# Mutating a minibinder against a Zixibacteria Rieske domain protein

The target was a Rieske domain-containing protein from unclassified candidate division Zixibacteria.

Target sequence: MADYKVAKLGEVPPGKTKIVTAGKKELVLCNIEGVYYCIDNVCTHDEGPLGEGVLEGDVIECPRHGAQFKVTTGEVVLMPAVVPIATYPVRLQGDQITVTLEG

Starting minibinder sequence: MERYLAFFKGFNVEEVLRALREFSEEERERILRRFLRKLVDFFQRRVEREGLSRRERREFYREFVRNAPRAFVEFVEELRR

Predicted starting complex, target first:
């Protein structure tokens, strides 16, 4: 398990997302009313860049074909994706936002 | 195969597994992929044809997926004919 500093407080306003790097992975850091969530930047349908999509509430929409996922659980809530997206634990440590990856 | 079975999460996945028991692991995954592709195509065509909003698409999706296990059983039965 490894922890990565991916952003500082204030870089991702409420209701917004940011594509961040943790090790070799591109991830999407999401701010939902001050609570942070983190998912893969790769849509399970067509590998589209989820971080370029629209976040509405706790649902993010892939910009390519409109697949939708809950960022809190990774659950698919709209086709064409049929496989959940991976989620990653997020912690605040001072003014640093840290994501935990396995391996 | 587990990643595709997650689609039926929250619905009776036992019905899906029961329909697949006579098939090999390779066949099970192929059957699941084929069914899900057809289901996605049908869903996307309806969304496009009716011009559904984001909220309407999610409402339609929830109802649509609720019936997926039964539709899957019917799909498998047609393969046998």
């Amino acid at each position: 398990m490894a922890d990565y500093k991916v952003a500082k407080l204030g870089e991702v306003p409420p209701g917004k997302t940011k594509i961040v790097t943790a090790g070799k992975k591109e991830l999407v850091l999401c701010n939902i009313e001050g609570v942070y969530y983190c998912i893969d930047n790769v849509c399970t349908h067509d590998e589209g860049p989820l971080g370029e999509g629209v976040l509405e509430g706790d649902v993010i929409e892939c910009p390519r074909h409109g697949a939708q996922f809950k960022v809190t659980t990774g659950e698919v809530v709209l086709m064409p994706a049929v496989v959940p997206i991976a989620t990653y634990p997020v912690r605040l440590q001072g003014d640093q936002i840290t994501v935990t990856l396995e391996g | 195969m587990e990643r595709y079975l997650a689609f039926f999460k929250g619905f009776n996945v036992e019905e899906v597994l029961r329909a697949l028991r006579e098939f090999s692991e390779e066949e099970r995954e192929r059957i699941l992929r084929r069914f899900l592709r057809k289901l996605v195509d049908f869903f996307q065509r309806r969304v496009e044809r009716e011009g559904l909003s984001r909220r309407e698409r999610r409402e339609f999706y929830r109802e649509f997926v609720r019936n997926a296990p039964r539709a899957f059983v019917e799909f498998v039965e047609e393969l046998r004919r």

All structures and binding outcomes here were computed by a model, not measured.

## Step 1: R3G/F43I

R3G/F43I changed the binder's Arg3 in helix 1, which lay against target Val83, and Phe43 in helix 3, which covered target Leu78 and Met79. Relative to the starting design, the variant was predicted to bind worse and was dropped. The model could not place it reliably. Both mutations trimmed side chains facing hydrophobic surface, so either could have been responsible.

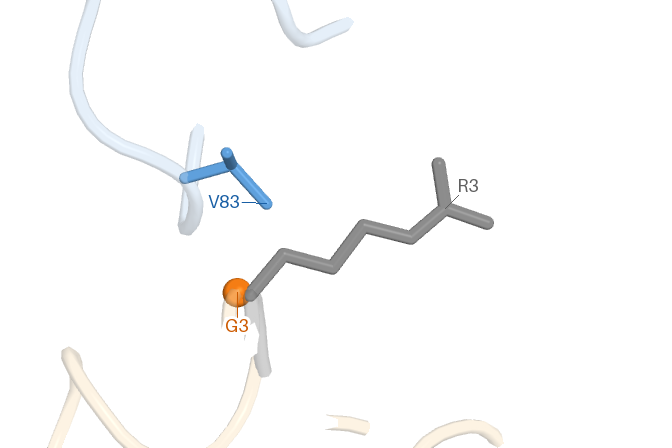
R3G near target Val83, with the variant laid onto the earlier pose (old side chain gray, new residue orange, target residues blue). Throughout, dashed lines are the polar contacts of just the one model drawn; the text goes by what most predictions agree on, which may be fewer bonds.

## Step 2: Y61F

Y61F removed the hydroxyl from the binder's Tyr61, a helix 4 residue resting on target Val77, Leu78 and Met79. The model expected binding to fall, so the starting design remained the running best. No dependable complex emerged. Phenylalanine keeps the ring, so the earlier packing did not explain the loss, which suggested that a polar group mattered here.

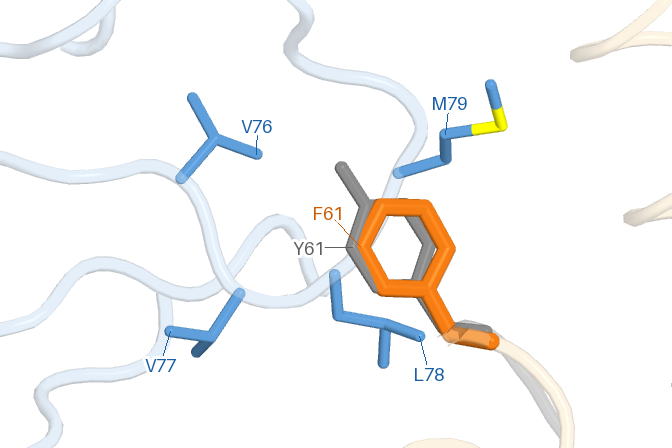
Y61F beside target Val76, Val77, Leu78 and Met79.

## Step 3: R3G/V40F

R3G/V40F removed the arginine side chain touching target Val83 and enlarged the binder's Val40, which met target Met79 and Pro80 from helix 3. This binder was predicted to engage the target less tightly than the running best and was set aside. Its placement was uncertain. A phenyl ring may have crowded the target loop, but its effect could not be separated from the glycine's.

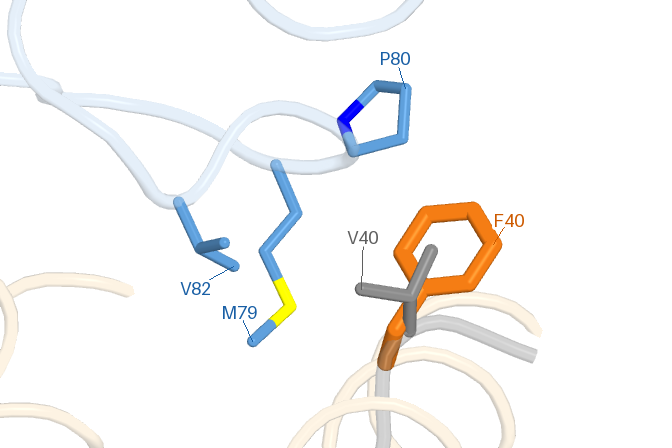
V40F with target Met79, Pro80 and Val82.

## Step 4: F43W

F43W put a larger aromatic at binder position 43, where phenylalanine had contacted target Leu78 and Met79. Following this mutation, predicted binding was enhanced, and the variant became the running best.

Trp43 kept those partners and also reached target Pro80, so the broader indole probably covered the loop more fully. Elsewhere, binder Lys9 and Tyr61 gained hydrogen bonds to the backbone of target Val76, while binder Leu39 and Arg58 stopped packing against target Met79 and Gln68, respectively.

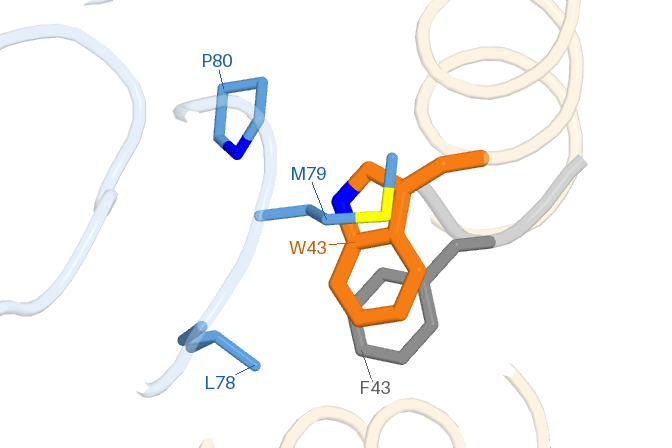
F43W with target Leu78, Met79 and Pro80.

## Step 5: Q44M/Y61H

Q44M/Y61H replaced the binder's Gln44, which touched target Pro80 from helix 3, and Tyr61, which bonded to the target's Val76 backbone and lay along Val77, Leu78 and Met79. Relative to the running best, the variant was predicted to bind better, and both mutations were carried forward.

Met44 contacted target His45 and His65 as well as Pro80. His61 hydrogen-bonded to the target backbone at Val77 and Met79 while packing against Val77 and Leu78. Binder Lys9 lost its hydrogen bond, and binder Val40 left target Met79. Methionine's flexible reach and histidine's ability to both donate and accept hydrogen bonds were plausible contributors, but neither was tested alone.

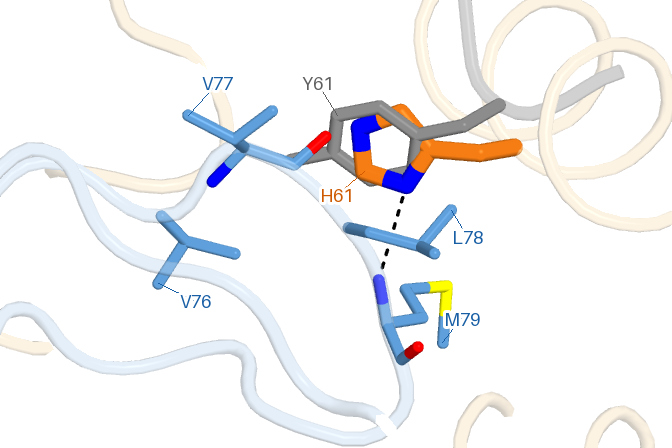
Y61H alongside target Val76, Val77, Leu78 and Met79.

## Step 6: R3E/V40A

R3E/V40A reversed the charge of binder Arg3, next to target Val83, and shortened binder Val40, which now touched target Pro80 and Val82. The model expected binding to roughly hold, and the running best was kept. Glu3 still met Val83, Ala40 retained Pro80, and binder Leu39 regained target Met79. Apparently neither the positive charge nor valine's full bulk was essential.

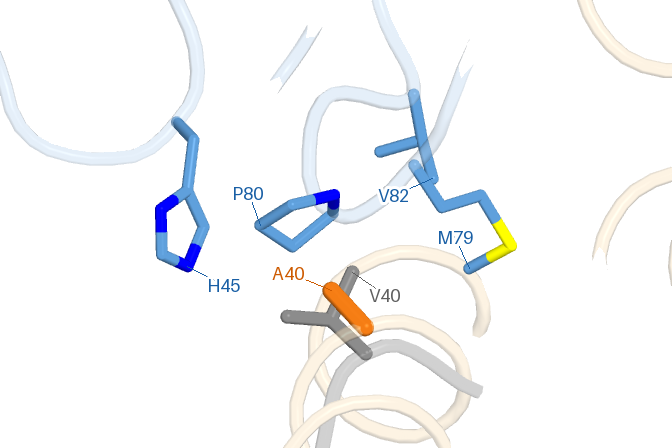
V40A among target His45, Met79, Pro80 and Val82.

## Step 7: A6L/F64W

A6L/F64W enlarged the binder's Ala6 in helix 1, against target Pro84, and Phe64 in helix 4, against target Met79. The resulting binder was modelled as engaging far less tightly than the running best and was dropped. Leu6 stayed on Pro84, but Trp64 only grazed Met79, and binder Val40 lost target Val82. One or both replacements may have been too bulky for the surfaces to settle together.

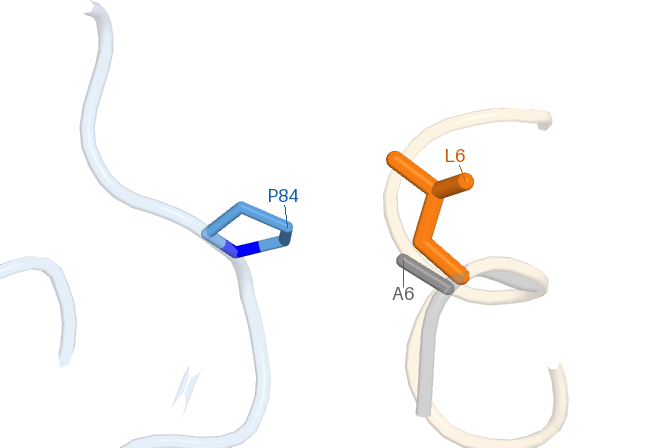
A6L next to target Pro84.

## Step 8: F7D/K9E

F7D/K9E placed acids in a binder loop, where Phe7 had packed against target Met79 and Val82 and Lys9 had just brushed target Glu75. Following these mutations, computed binding was sharply reduced, and neither was kept.

Asp7 touched target Pro84 instead, Glu9 had no lasting partner, and binder Arg3 and Ala6 lost their contacts with target Val83 and Pro84. A carboxylate was probably a poor substitute for a ring on this greasy patch, although repulsion between Glu9 and target Glu75 could also have contributed.

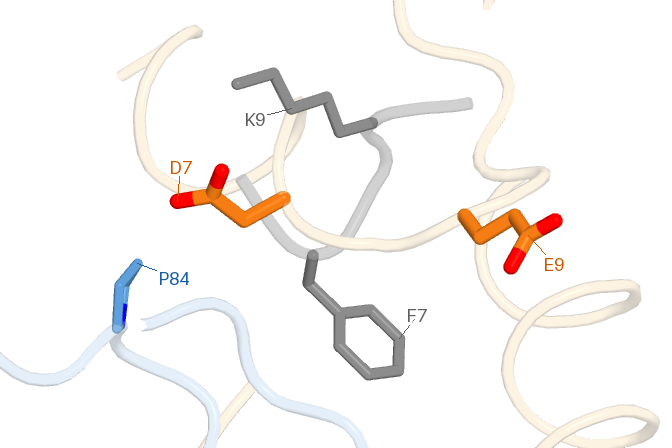
F7D/K9E near target Pro84, with the old binder laid onto the new pose.

## Step 9: F7E/H61M

F7E/H61M exchanged binder Phe7, on target Met79 and Val82, and binder His61, bonded to the target backbone at Val77 and Met79. Compared with the running best, the variant was expected to bind far worse and was discarded. The model found no convincing arrangement. Methionine cannot reproduce histidine's hydrogen bonding, and glutamate suits a nonpolar surface poorly, so both were suspects.

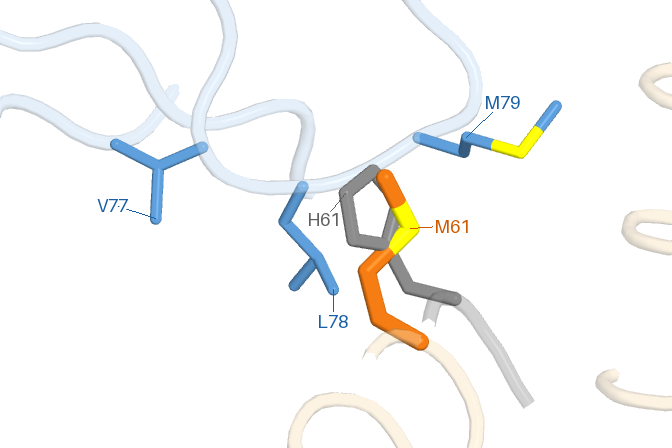
H61M with target Val77, Leu78 and Met79.

## Step 10: W43L

W43L swapped the binder's Trp43, which spanned target Leu78, Met79 and Pro80, for leucine. The model expected binding to fall steeply, so tryptophan stayed. There was no trustworthy pose to inspect, but this single mutation suggested that hydrophobicity alone was insufficient and that the site favored a broad, flat ring.

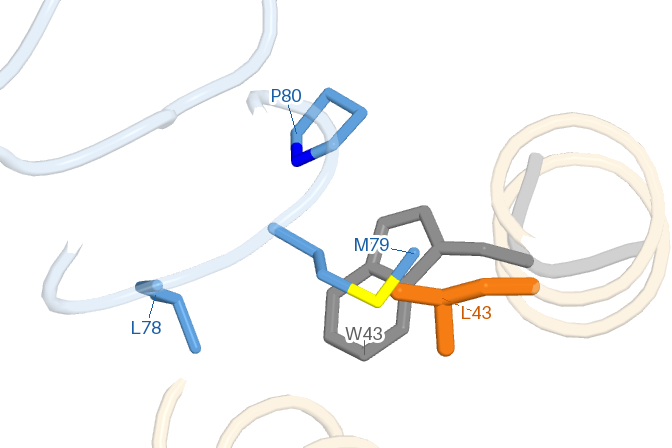
W43L with target Leu78, Met79 and Pro80, the variant laid onto the earlier pose.

## Step 11: L36W

L36W enlarged the binder's Leu36, a helix 3 residue touching target Val82. The binder bearing it was predicted to engage less tightly than the running best, so leucine was retained. Trp36 still touched Val82 and no other contacts changed, leaving the decline unexplained.

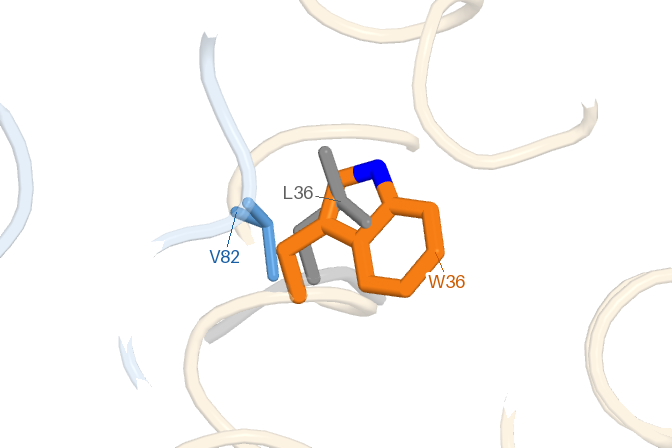
L36W beside target Val82.

## Step 12: V40T/F64I

V40T/F64I altered binder Val40, against target Pro80 and Val82, and binder Phe64, against target Met79. Following this pair, predicted binding was enhanced, making the variant the running best.

Thr40 traded valine's packing for a hydrogen bond to the Pro80 backbone, Ile64 stayed on Met79, and binder Met44 lost target His45. Threonine offers a hydroxyl on a valine-sized frame, which may have suited the nearby backbone, while isoleucine may have fitted Met79 more comfortably. Their contributions were not separated.

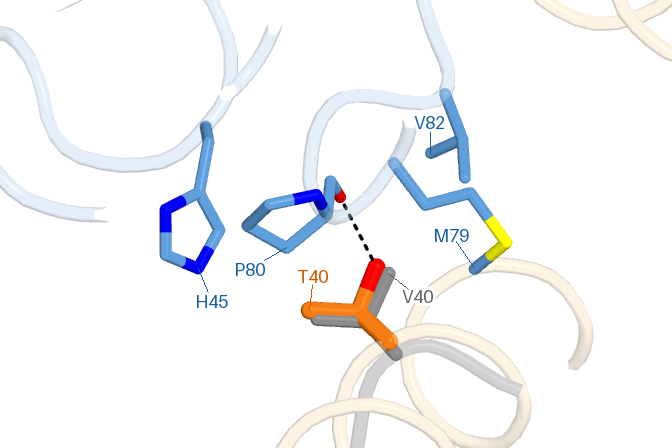
V40T among target His45, Met79, Pro80 and Val82.

## Step 13: L39V/W43L

L39V/W43L shrank two residues of the binder's helix 3: Leu39, which only skimmed target Met79, and Trp43, which covered target Leu78 through Pro80. Relative to the running best, the variant was predicted to bind far worse and was not kept.

Val39 packed against Met79, but Leu43 reached only Leu78 and Met79. Binder Thr40 exchanged its hydrogen bond for packing against Met79 and Pro80, binder Met44 lost target His65, and binder Arg54 gained a salt bridge to target Glu56. Given step 10, losing the indole was the likeliest cause.

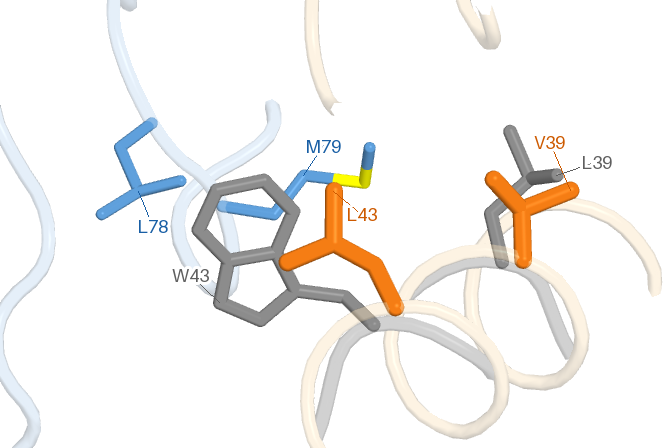
L39V/W43L near target Leu78 and Met79, with the old binder laid onto the new pose.

## Step 14: R3E/W43Y

R3E/W43Y changed binder Arg3, on target Val83, and binder Trp43, on target Leu78, Met79 and Pro80. The model expected binding to stay about level, and the running best was unchanged.

Glu3 kept Val83. Tyr43 gave up Leu78 but packed against Met79 and Pro80 and hydrogen-bonded to the Met79 backbone, while binder Thr40 added packing against Pro80. A ring with a polar tip apparently could stand in for tryptophan, with the new bond perhaps offsetting its smaller surface.

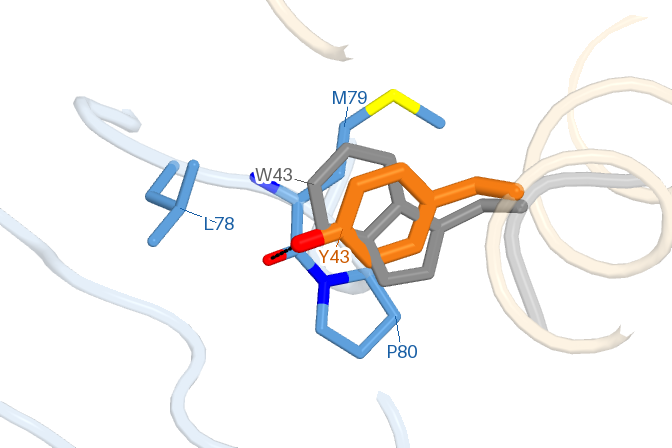
W43Y with target Leu78, Met79 and Pro80.

## Step 15: M44Y

M44Y replaced the binder's Met44, which touched target His65 and Pro80. This binder was expected to engage less tightly than the running best, so methionine stayed. Tyr44 kept those contacts and added packing and a hydrogen bond with target His45, but binder Thr40 lost its bond to the Pro80 backbone. The rigid ring may have gained its contacts at the expense of its neighbor's fit.

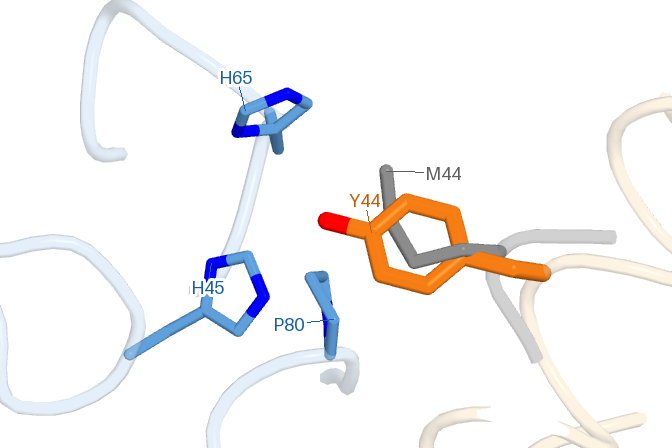
M44Y with target His45, His65 and Pro80.

## Step 16: W43V/H61F

W43V/H61F replaced binder Trp43, lying over target Leu78 through Pro80, and binder His61, which packed along target Val77 through Met79 and bonded to that backbone. Afterward, modelled binding was greatly reduced, and the pair was dropped. No reliable complex was predicted. Valine lacks an aromatic face and phenylalanine's ring lacks polar atoms, so both probably hurt, in line with steps 10 and 2.

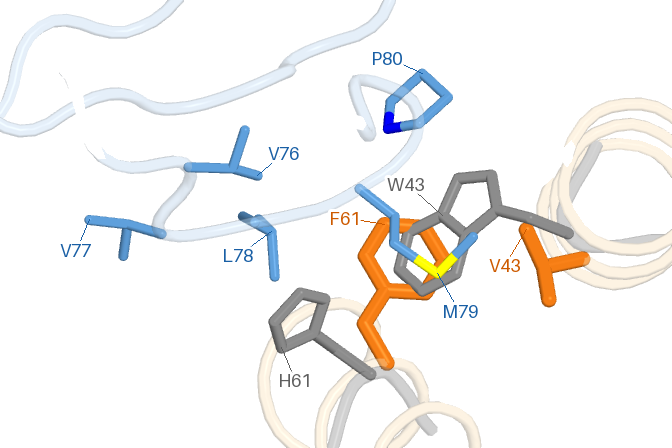
W43V/H61F with target Val76, Val77, Leu78, Met79 and Pro80.

## Step 17: W43K

W43K put lysine where the binder's indole had met target Leu78, Met79 and Pro80. Against the running best, the variant was predicted to bind far worse and was discarded. The model could not settle on a binding position. A slender, charged chain likely covered these nonpolar residues poorly and would have been costly to bury.

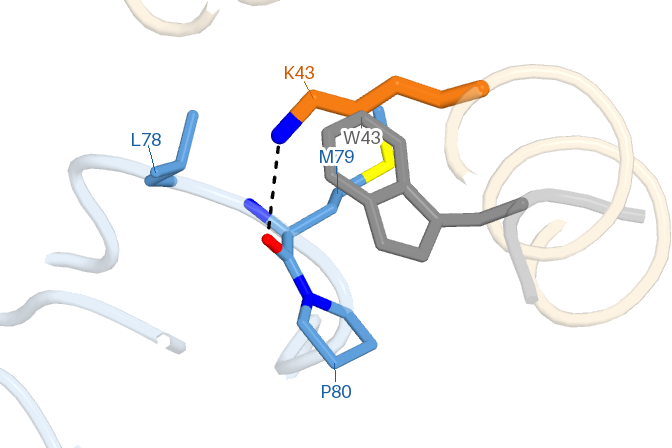
W43K beside target Leu78, Met79 and Pro80.

## Step 18: T40V/W43K

T40V/W43K removed the binder's Thr40 hydroxyl, bonded to the target's Pro80 backbone, and the Trp43 ring over target Leu78 through Pro80. The model expected binding to drop sharply, so neither was adopted. The pose was again uncertain. W43K alone had produced a large predicted loss, so this step said little about valine.

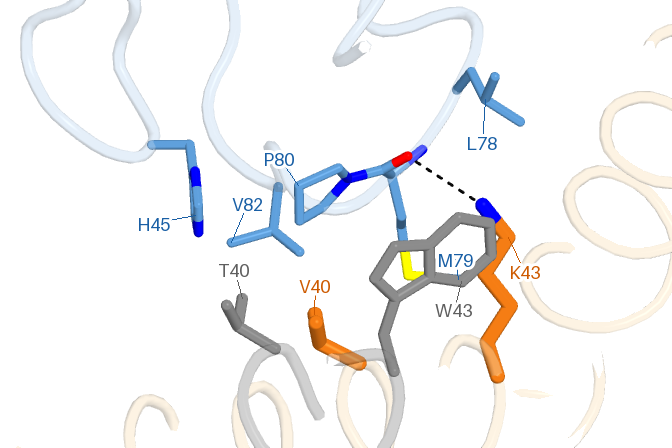
T40V/W43K with target His45, Leu78, Met79, Pro80 and Val82.

## Step 19: F7I/W43I

F7I/W43I substituted isoleucine for binder Phe7, on target Met79 and Val82, and binder Trp43, on target Leu78 through Pro80. The variant was predicted to engage far less tightly than the running best, which stood. It could not be positioned with confidence. Losing the ring at position 43 may have been enough, leaving the effect of F7I unknown.

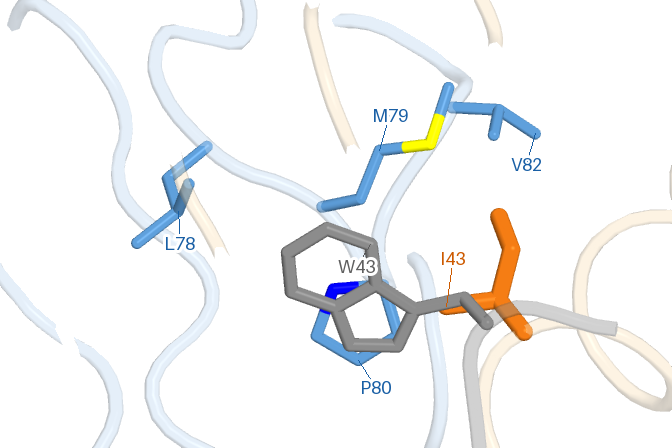
W43I with target Leu78, Met79, Pro80 and Val82.

## The overall best and what the predictions favored

The best design, from step 12, carried V40T/F43W/Q44M/Y61H/F64I and was predicted to bind far better than the start, with a confidently modelled interface.

Final sequence: MERYLAFFKGFNVEEVLRALREFSEEERERILRRFLRKLTDFWMRRVEREGLSRRERREFHREIVRNAPRAFVEFVEELRR

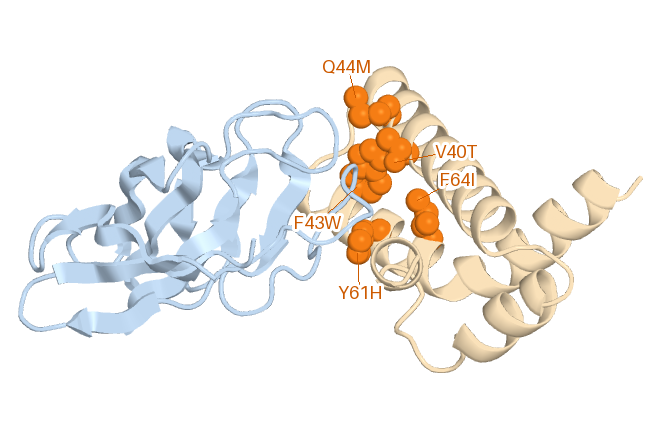
The final complex, with the target pale blue, the binder pale orange and the side chains that differ from the start as orange spheres.

The predictions favored a binder that covered the target's hydrophobic loop from Val77 to Pro84 while hydrogen-bonding to its backbone. The clearest preference was an aromatic at binder position 43, with tryptophan ahead of phenylalanine and tyrosine apparently comparable to tryptophan. Position 61 favored a ring able to hydrogen-bond, with histidine in the best design.

Paired mutations gave less direct support for a small residue such as threonine at binder position 40, a flexible methionine at 44, a moderate hydrophobe such as isoleucine at 64, and keeping Phe7 on target Met79 and Val82. Around this core, binder Tyr4, Ala6 and Leu36 met target Val83, Pro84 and Val82, respectively, and binder Arg54 formed a salt bridge with target Glu61. Binder position 3 tolerated either charge.

The predictions argued against aliphatic or positively charged residues at binder position 43, phenylalanine at 61, tryptophan at 36 and tyrosine at 44. Acids at 7, glycine at 3 and extra bulk at 6, 40 or 64 also looked best avoided, although each appeared only alongside another mutation.